Engineer: The target is a host attachment protein from Bacteroidota: MKNIGLWLDTHKAYLITLTGLEATIERIDSEVETRERIPGEGDDQTRFKGGFGTQFVDHERTKEARVNNQKKEYFHRLTDEIMNADNIYIFGPAETKIDFKNHLESNKELFKKVVAIETADSMTENQLKAKVLAFFR

The starting binder is a nanobody of 118 residues: QVQLVESGGGLVQAGGSLRLSCAASGSTISDYPVGWYRQAPGKQRDFLAVINPLGNAFYADSVKGRFTISRDNAKNTAYLQMNSLKVEDTAVYYCAAGEVLYDDIDYWGQGTQVTVSS

A model of the two together, with the target as the first chain:
Amino acid sequence: MKNIGLWLDTHKAYLITLTGLEATIERIDSEVETRERIPGEGDDQTRFKGGFGTQFVDHERTKEARVNNQKKEYFHRLTDEIMNADNIYIFGPAETKIDFKNHLESNKELFKKVVAIETADSMTENQLKAKVLAFFR
Amino acid sequence: QVQLVESGGGLVQAGGSLRLSCAASGSTISDYPVGWYRQAPGKQRDFLAVINPLGNAFYADSVKGRFTISRDNAKNTAYLQMNSLKVEDTAVYYCAAGEVLYDDIDYWGQGTQVTVSS
Repeated sequence: MKNIGLWLDTHKAYLITLTGLEATIERIDSEVETRERIPGEGDDQTRFKGGFGTQFVDHERTKEARVNNQKKEYFHRLTDEIMNADNIYIFGPAETKIDFKNHLESNKELFKKVVAIETADSMTENQLKAKVLAFFR
Repeated sequence: QVQLVESGGGLVQAGGSLRLSCAASGSTISDYPVGWYRQAPGKQRDFLAVINPLGNAFYADSVKGRFTISRDNAKNTAYLQMNSLKVEDTAVYYCAAGEVLYDDIDYWGQGTQVTVSS
């Protein structure tokens, strides 16, 4: 039986794989750009007070489309990593785990293996392993 | 279209026991995980327990050793046996099944109230 805990946010995921009593942890980095990582979202346009409506809207829509595509690629990678699990436990900050859940819904056979989704803040690797071990024990 | 109805709640003294039922209709739940959640006033819904189609059960730390989830696929029903109840277990209890995710679900009906008095 292969049980997997997956903690994720927009920057990274930790994949905790349980085989019997053994636990391994792997970090998967995201390429998704965040507000803090997207150059110019605040810098180029922070002075805007109502002048550049159409042009600013076009730039915002382009950044949103790029971020959405990056999220899809990130979620595809995560989906491939959990494809062979028997039971999947998902946790993390509220918004990203919900976005990933929505991604998984299109794969109905895999989605049936998701046994819980919980909100959880950032944790150390040792805390992540302990939480996943405790859930499946 | 699956409909889930929770029952078995009530008033119980601390240290007591209750058994909740989650009856499904409209479709079978035998191929899906079934989970139990609760929500106290002013708080988010908390995960409690889940049972997969093979009968493997997993629990939140707060209820492990006190609560037991089970399923009876012939009756299309899941159960939550709650022992050693505490005042902090007071909440509305909900079940969810299948494609339904545990934070964000419209399947959840009115639930069943559990009140634990000291």

Where do they meet?

Analyst: The site takes in target strand residues N87, A116 and E118, loop residue V115, and helix residues K112, A134, F135 and F136. From the binder's CDR1, Y32 and P33 rest against target K112. In CDR2, V50 meets target V115, N52 hydrogen-bonds to N87, and F58 covers N87, V115, F135 and F136. Y102 in CDR3 lies against target V115 and A116 and hydrogen-bonds to the V115 backbone. In the framework, F47 contacts target A116, E118 and F135, while K64 bonds to the A134 backbone, near the similarly charged R137.

Numbering is sequential along each chain, with no antibody scheme. All the structures and outcomes here are computed, with designs judged at the modelled interface, and none is measured.

Engineer: The first step is P33L, in CDR1. How does it fare?

Analyst: It ranks far lower than the start. Proline sits against target K112, whereas the leucine variant cannot be placed reliably. Proline's compact ring restricts the backbone, so it may be holding the loop in a useful shape.

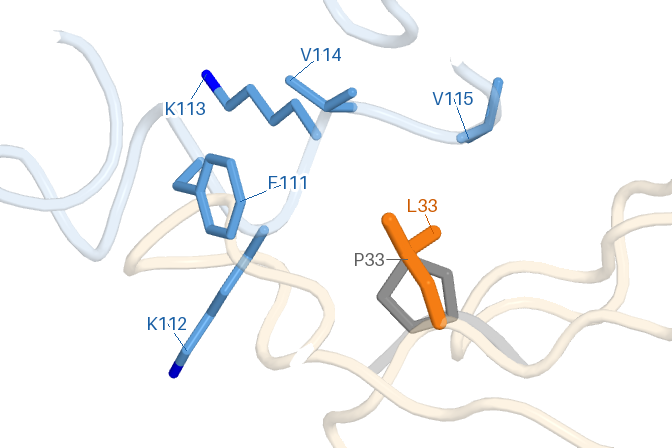
P33L laid onto the earlier pose near target F111 to V115, with the old side chain gray, the new one orange and target residues blue. Here and below, any dashes link polar atoms that lie close in one sampled model; some don't hold up in repeat predictions, and the text doesn't count them.

Engineer: What about P33Y at the same position?

Analyst: The calculation strongly disfavors it. Trading the proline beside target K112 for an aromatic ring leaves no dependable pose. Both replacements are larger and free the backbone, so either crowding or flexibility could be responsible.

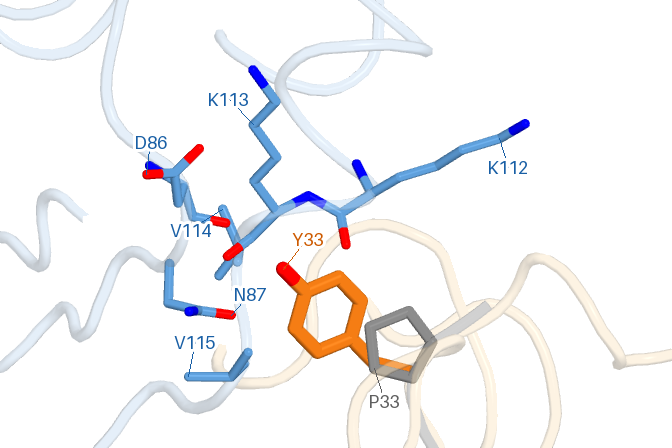
P33Y laid onto the earlier pose, with target D86, N87 and K112 to V115.

Engineer: And its neighbor, with Y32L?

Analyst: That underperforms in silico. Tyrosine lies against target K112, and with leucine the binder's placement becomes uncertain. An aromatic face can suit both the hydrocarbon stem and the charged tip of a lysine, which leucine may be unable to match.

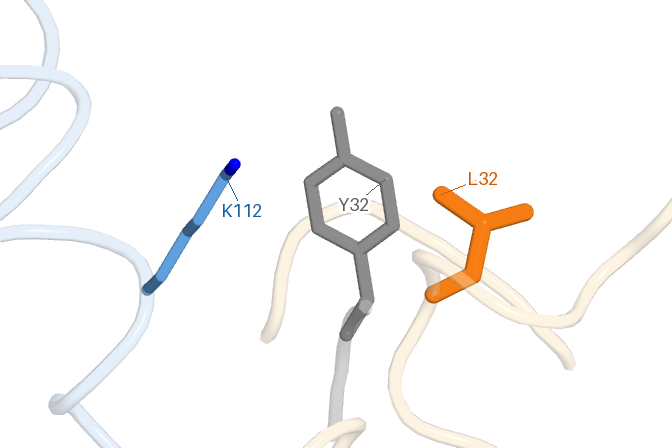
Y32L beside target K112.

Engineer: Still in CDR1, what does D31Q do?

Analyst: It is predicted to diminish binding. Aspartate only grazes target K112, yet the glutamine variant has no trustworthy pose. Opposite charges attract without close contact, so neutralizing this position may remove a pull toward the lysine.

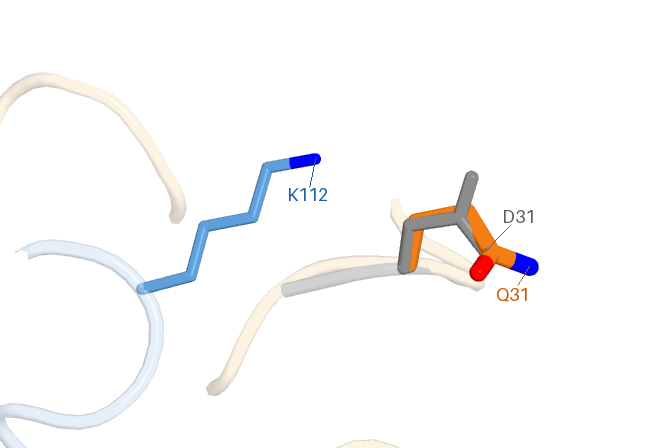
D31Q laid onto the earlier pose next to target K112.

Engineer: How about N52H, in CDR2?

Analyst: It ranks far lower, so the start remains the working design. Asparagine hydrogen-bonds to target N87, while histidine yields no reliable arrangement to inspect. Its bulkier ring may fit poorly here.

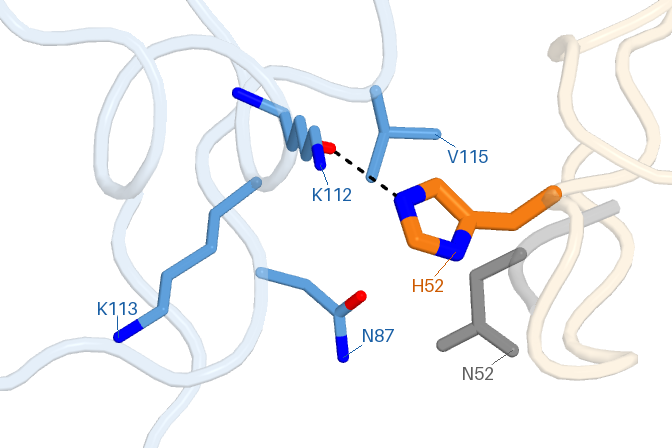
N52H with target N87, K112, K113 and V115.

Engineer: What happens with N56E, further along that loop?

Analyst: This swap ranks higher and enters the working design. Asparagine only brushes target M1, whereas glutamate hydrogen-bonds to target N87. Its extra reach plausibly brings a good acceptor to that amide. Binder Y102 also changes partners, gaining target F111 while giving up its V115 backbone bond and its packing against V115 and A116, so the new bond may be only part of the explanation.

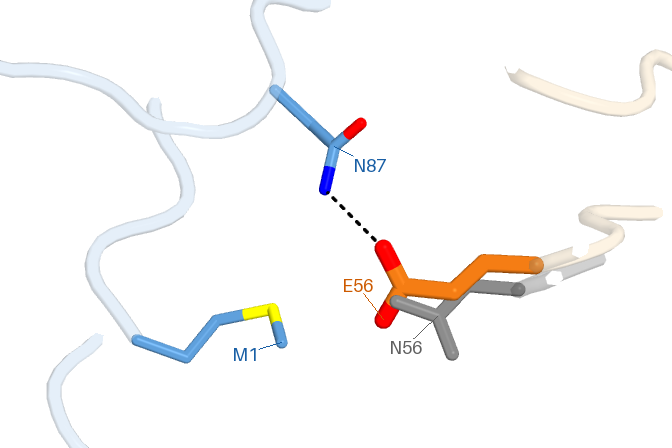
N56E with target M1 and N87.

Engineer: In CDR3, how does Y102L compare?

Analyst: It is predicted to destabilize the complex. In the working design, tyrosine nestles against target K101, F111, V114 and I117. Leucine makes only glancing contact with I117, and binder F58 loses target V115 as well. This largely hydrophobic patch seems to need a broader side chain.

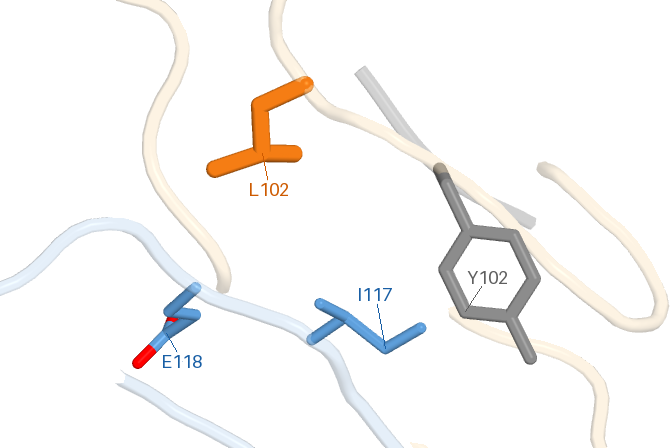
Y102L near target I117 and E118, with the old binder laid onto the new pose.

Engineer: Back in CDR2, what about N52T?

Analyst: The calculation disfavors it. Asparagine's hydrogen bond to target N87 disappears, and threonine just skims N87 and V115. Its hydroxyl sits closer to the backbone and probably cannot reach the same partner.

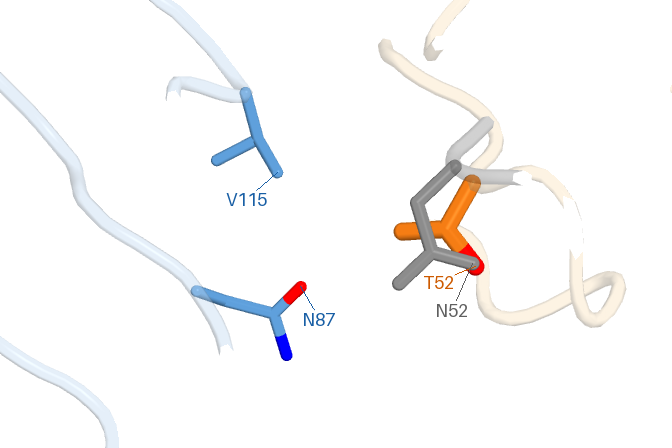
N52T beside target N87 and V115.

Engineer: The next step combines N52T with L101M and D103R in CDR3. What is the result?

Analyst: Together they outperform the working design in silico, and all three are carried forward. T52 again gives up the bond to target N87. Binder L101 lightly touches target V114 and V115, and methionine only grazes V115. Neither aspartate nor arginine at 103 has a consistent target partner.

The new contacts appear nearby: binder E99 meets target F111, and Y102 lies against A116 and hydrogen-bonds to its backbone. Since N52T alone ranks lower, the CDR3 swaps may be reseating their loop, but neither can be credited individually.

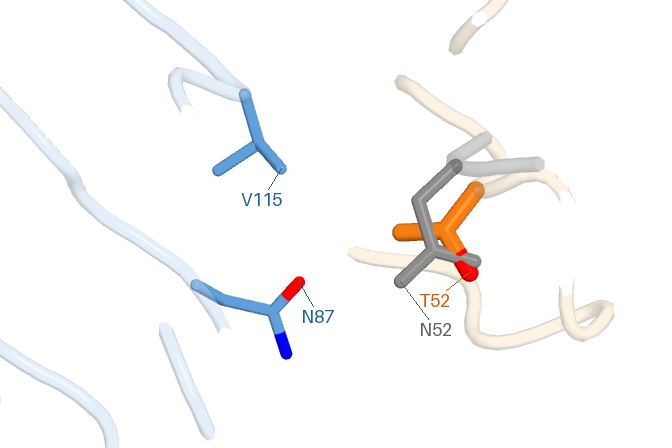
The N52T swap of the combined step, with target N87 and V115.

Engineer: What about Y32E in CDR1 together with V50Y and Y59I in CDR2?

Analyst: That set ranks far lower. Beforehand, Y32 rests against target K112, V50 against V115, and Y59 just reaches F135. Afterward the binder has no convincing placement. Losing the ring at 32 or crowding at 50 could matter, but the three effects cannot be separated.

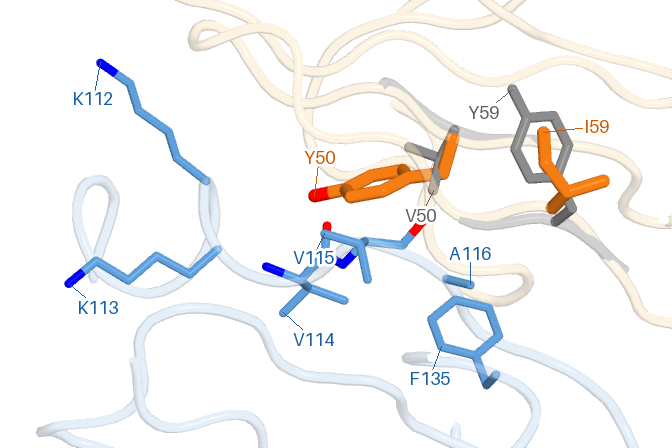
V50Y and Y59I laid onto the earlier pose, with target K112 to A116 and F135.

Engineer: How does E99D in CDR3 do?

Analyst: It is predicted to diminish binding. Glutamate leans on target F111, while aspartate has no lasting contact with the target. The charge is the same and the chain is one methylene shorter, which points to reach as the cause.

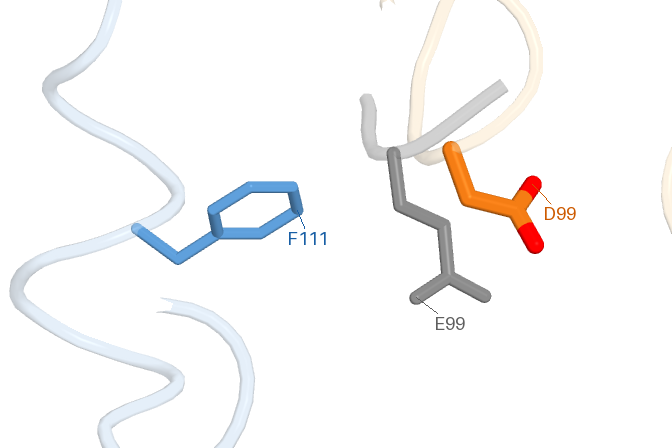
E99D with target F111.

Engineer: And T52N and E56N in CDR2, along with G98S in CDR3?

Analyst: The combination is heavily disfavored by the calculation. Where threonine makes only light contact, N52 bonds to target N87 and the K112 backbone and meets V115. N56 keeps glutamate's bond to N87 but lacks the contact E56 now makes with target M1. Serine at 98 brushes target K101, where glycine has no regular partner.

The whole pose also moves. Binder Y32 trades target K112 for F111, P53 picks up K112, and K64 bonds to the R137 backbone, while F47 loses A116 and E99 loses F111. That displacement may outweigh the added hydrogen bonds, though no single swap can be blamed.

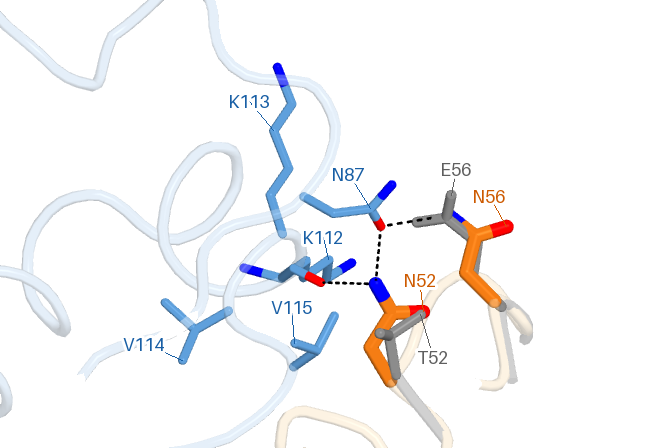
T52N and E56N near target N87 and K112 to V115, with the old binder laid onto the new pose.

Engineer: What does Y102W do in CDR3?

Analyst: It is predicted to boost binding and joins the working design. Tyrosine contacts target K101, F111, V114, A116 and I117, with backbone-involving hydrogen bonds to K101, V114 and A116. Tryptophan gives up those bonds and the A116 contact, keeps the other packing, and extends to I90, K97 and L104.

Elsewhere, binder D31 closes on target K112 to form a salt bridge and P33 gains V115, while E56 loses M1 and F58 loses V115. With leucine below tyrosine and tryptophan above it, broad aromatic coverage appears to be what this patch rewards.

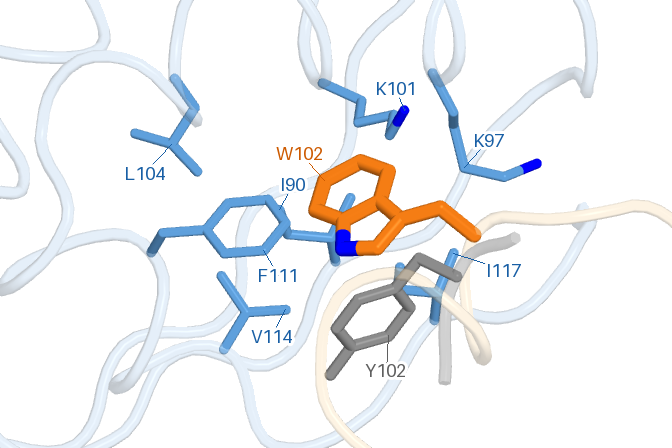
Y102W among target I90, K97, K101, L104, F111, V114 and I117.

Engineer: How about L54R, in CDR2?

Analyst: The ranking is essentially unchanged, and the working design keeps leucine. L54 has no persistent target contact, and arginine merely grazes target M1. The position probably lies too far toward the edge for this change to matter.

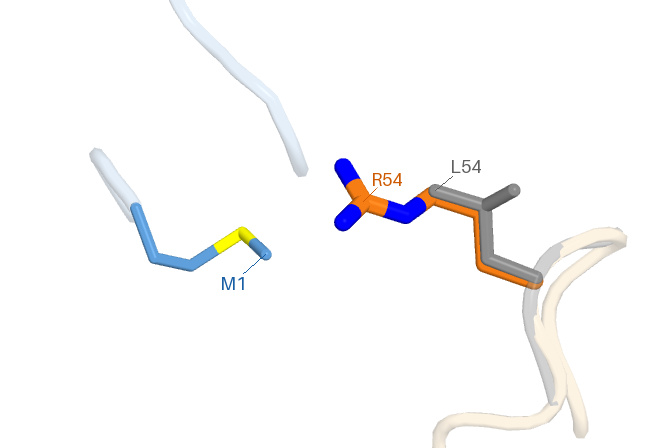
L54R near target M1.

Engineer: Returning to CDR1, what comes of Y32R?

Analyst: It underperforms by a wide margin in silico. Tyrosine lies against target K112, and the arginine variant cannot be positioned with confidence. A positive charge beside that lysine may be repelled. Uncharged leucine also ranks lower here, so losing the ring probably contributes too.

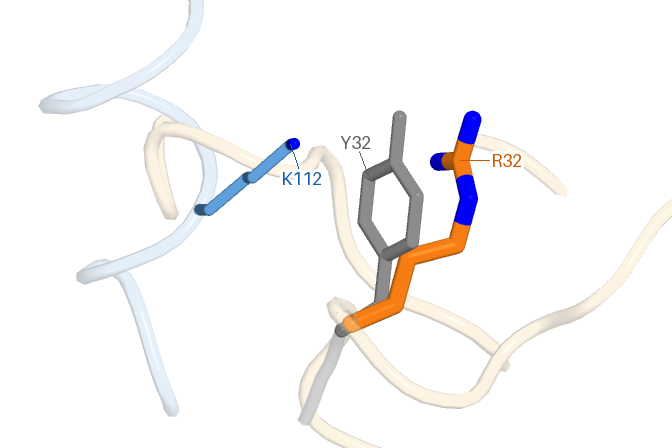
Y32R laid onto the earlier pose beside target K112.

Engineer: And F58L, in CDR2?

Analyst: It is predicted to destabilize the complex greatly. Phenylalanine spans target N87, F135 and F136. Leucine retains the two phenylalanines but loses N87, and binder M101 loses a contact it now has with target V114. Ring-against-ring packing may be worth more than leucine can supply, although these modest contact changes do not fully explain so large a drop.

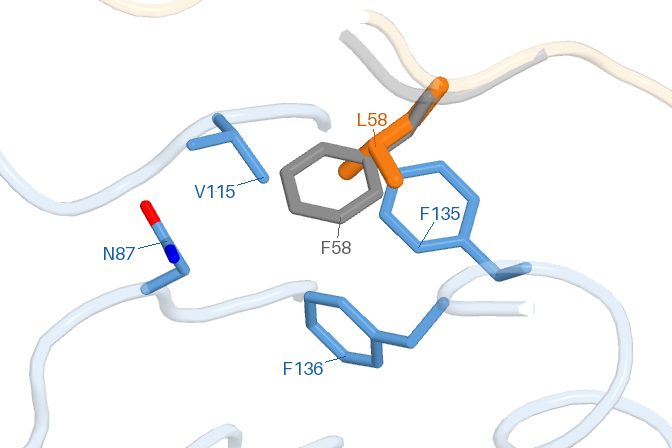
F58L with target N87, V115, F135 and F136.

Engineer: Which design comes out best overall?

Analyst: The one carrying N52T, N56E, L101M, Y102W and D103R. It ranks far higher than the start, and its interface is predicted with confidence. Its sequence is: QVQLVESGGGLVQAGGSLRLSCAASGSTISDYPVGWYRQAPGKQRDFLAVITPLGEAFYADSVKGRFTISRDNAKNTAYLQMNSLKVEDTAVYYCAAGEVMWRDIDYWGQGTQVTVSS

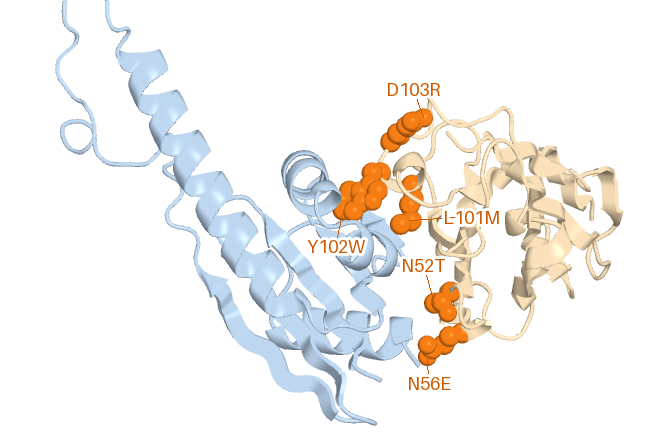
The whole final complex, with the target pale blue, the binder pale orange and the side chains that differ from the start as orange spheres.

Engineer: So what does this target want from a binder?

Analyst: The predictions favor aromatic side chains at three binder positions: tryptophan at 102 for the patch around target I90, L104, F111 and I117, phenylalanine at 58 against target F135 and F136, and tyrosine at 32 against target K112, with proline beside it at 33.

They also favor well-placed acidic residues. Binder D31 pairs with target K112, and E56 reaches N87. Position 99 prefers the length of glutamate, which in the final model forms a salt bridge with target K101, though near the like-charged E105. Binder F47, V50 and K64 complete the modelled interface, but none is changed on its own, and T52, M101 and R103 are supported only as a set.

The calculation disfavors leucine in place of those aromatic rings, bulky replacements for P33, a neutral glutamine at 31, arginine at 32, a shorter acid at 99, and histidine or threonine as a lone swap at 52. Extra hydrogen bonds are no guarantee of a higher rank, and the predictions appear to put more weight on broad packing across the target's hydrophobic patches.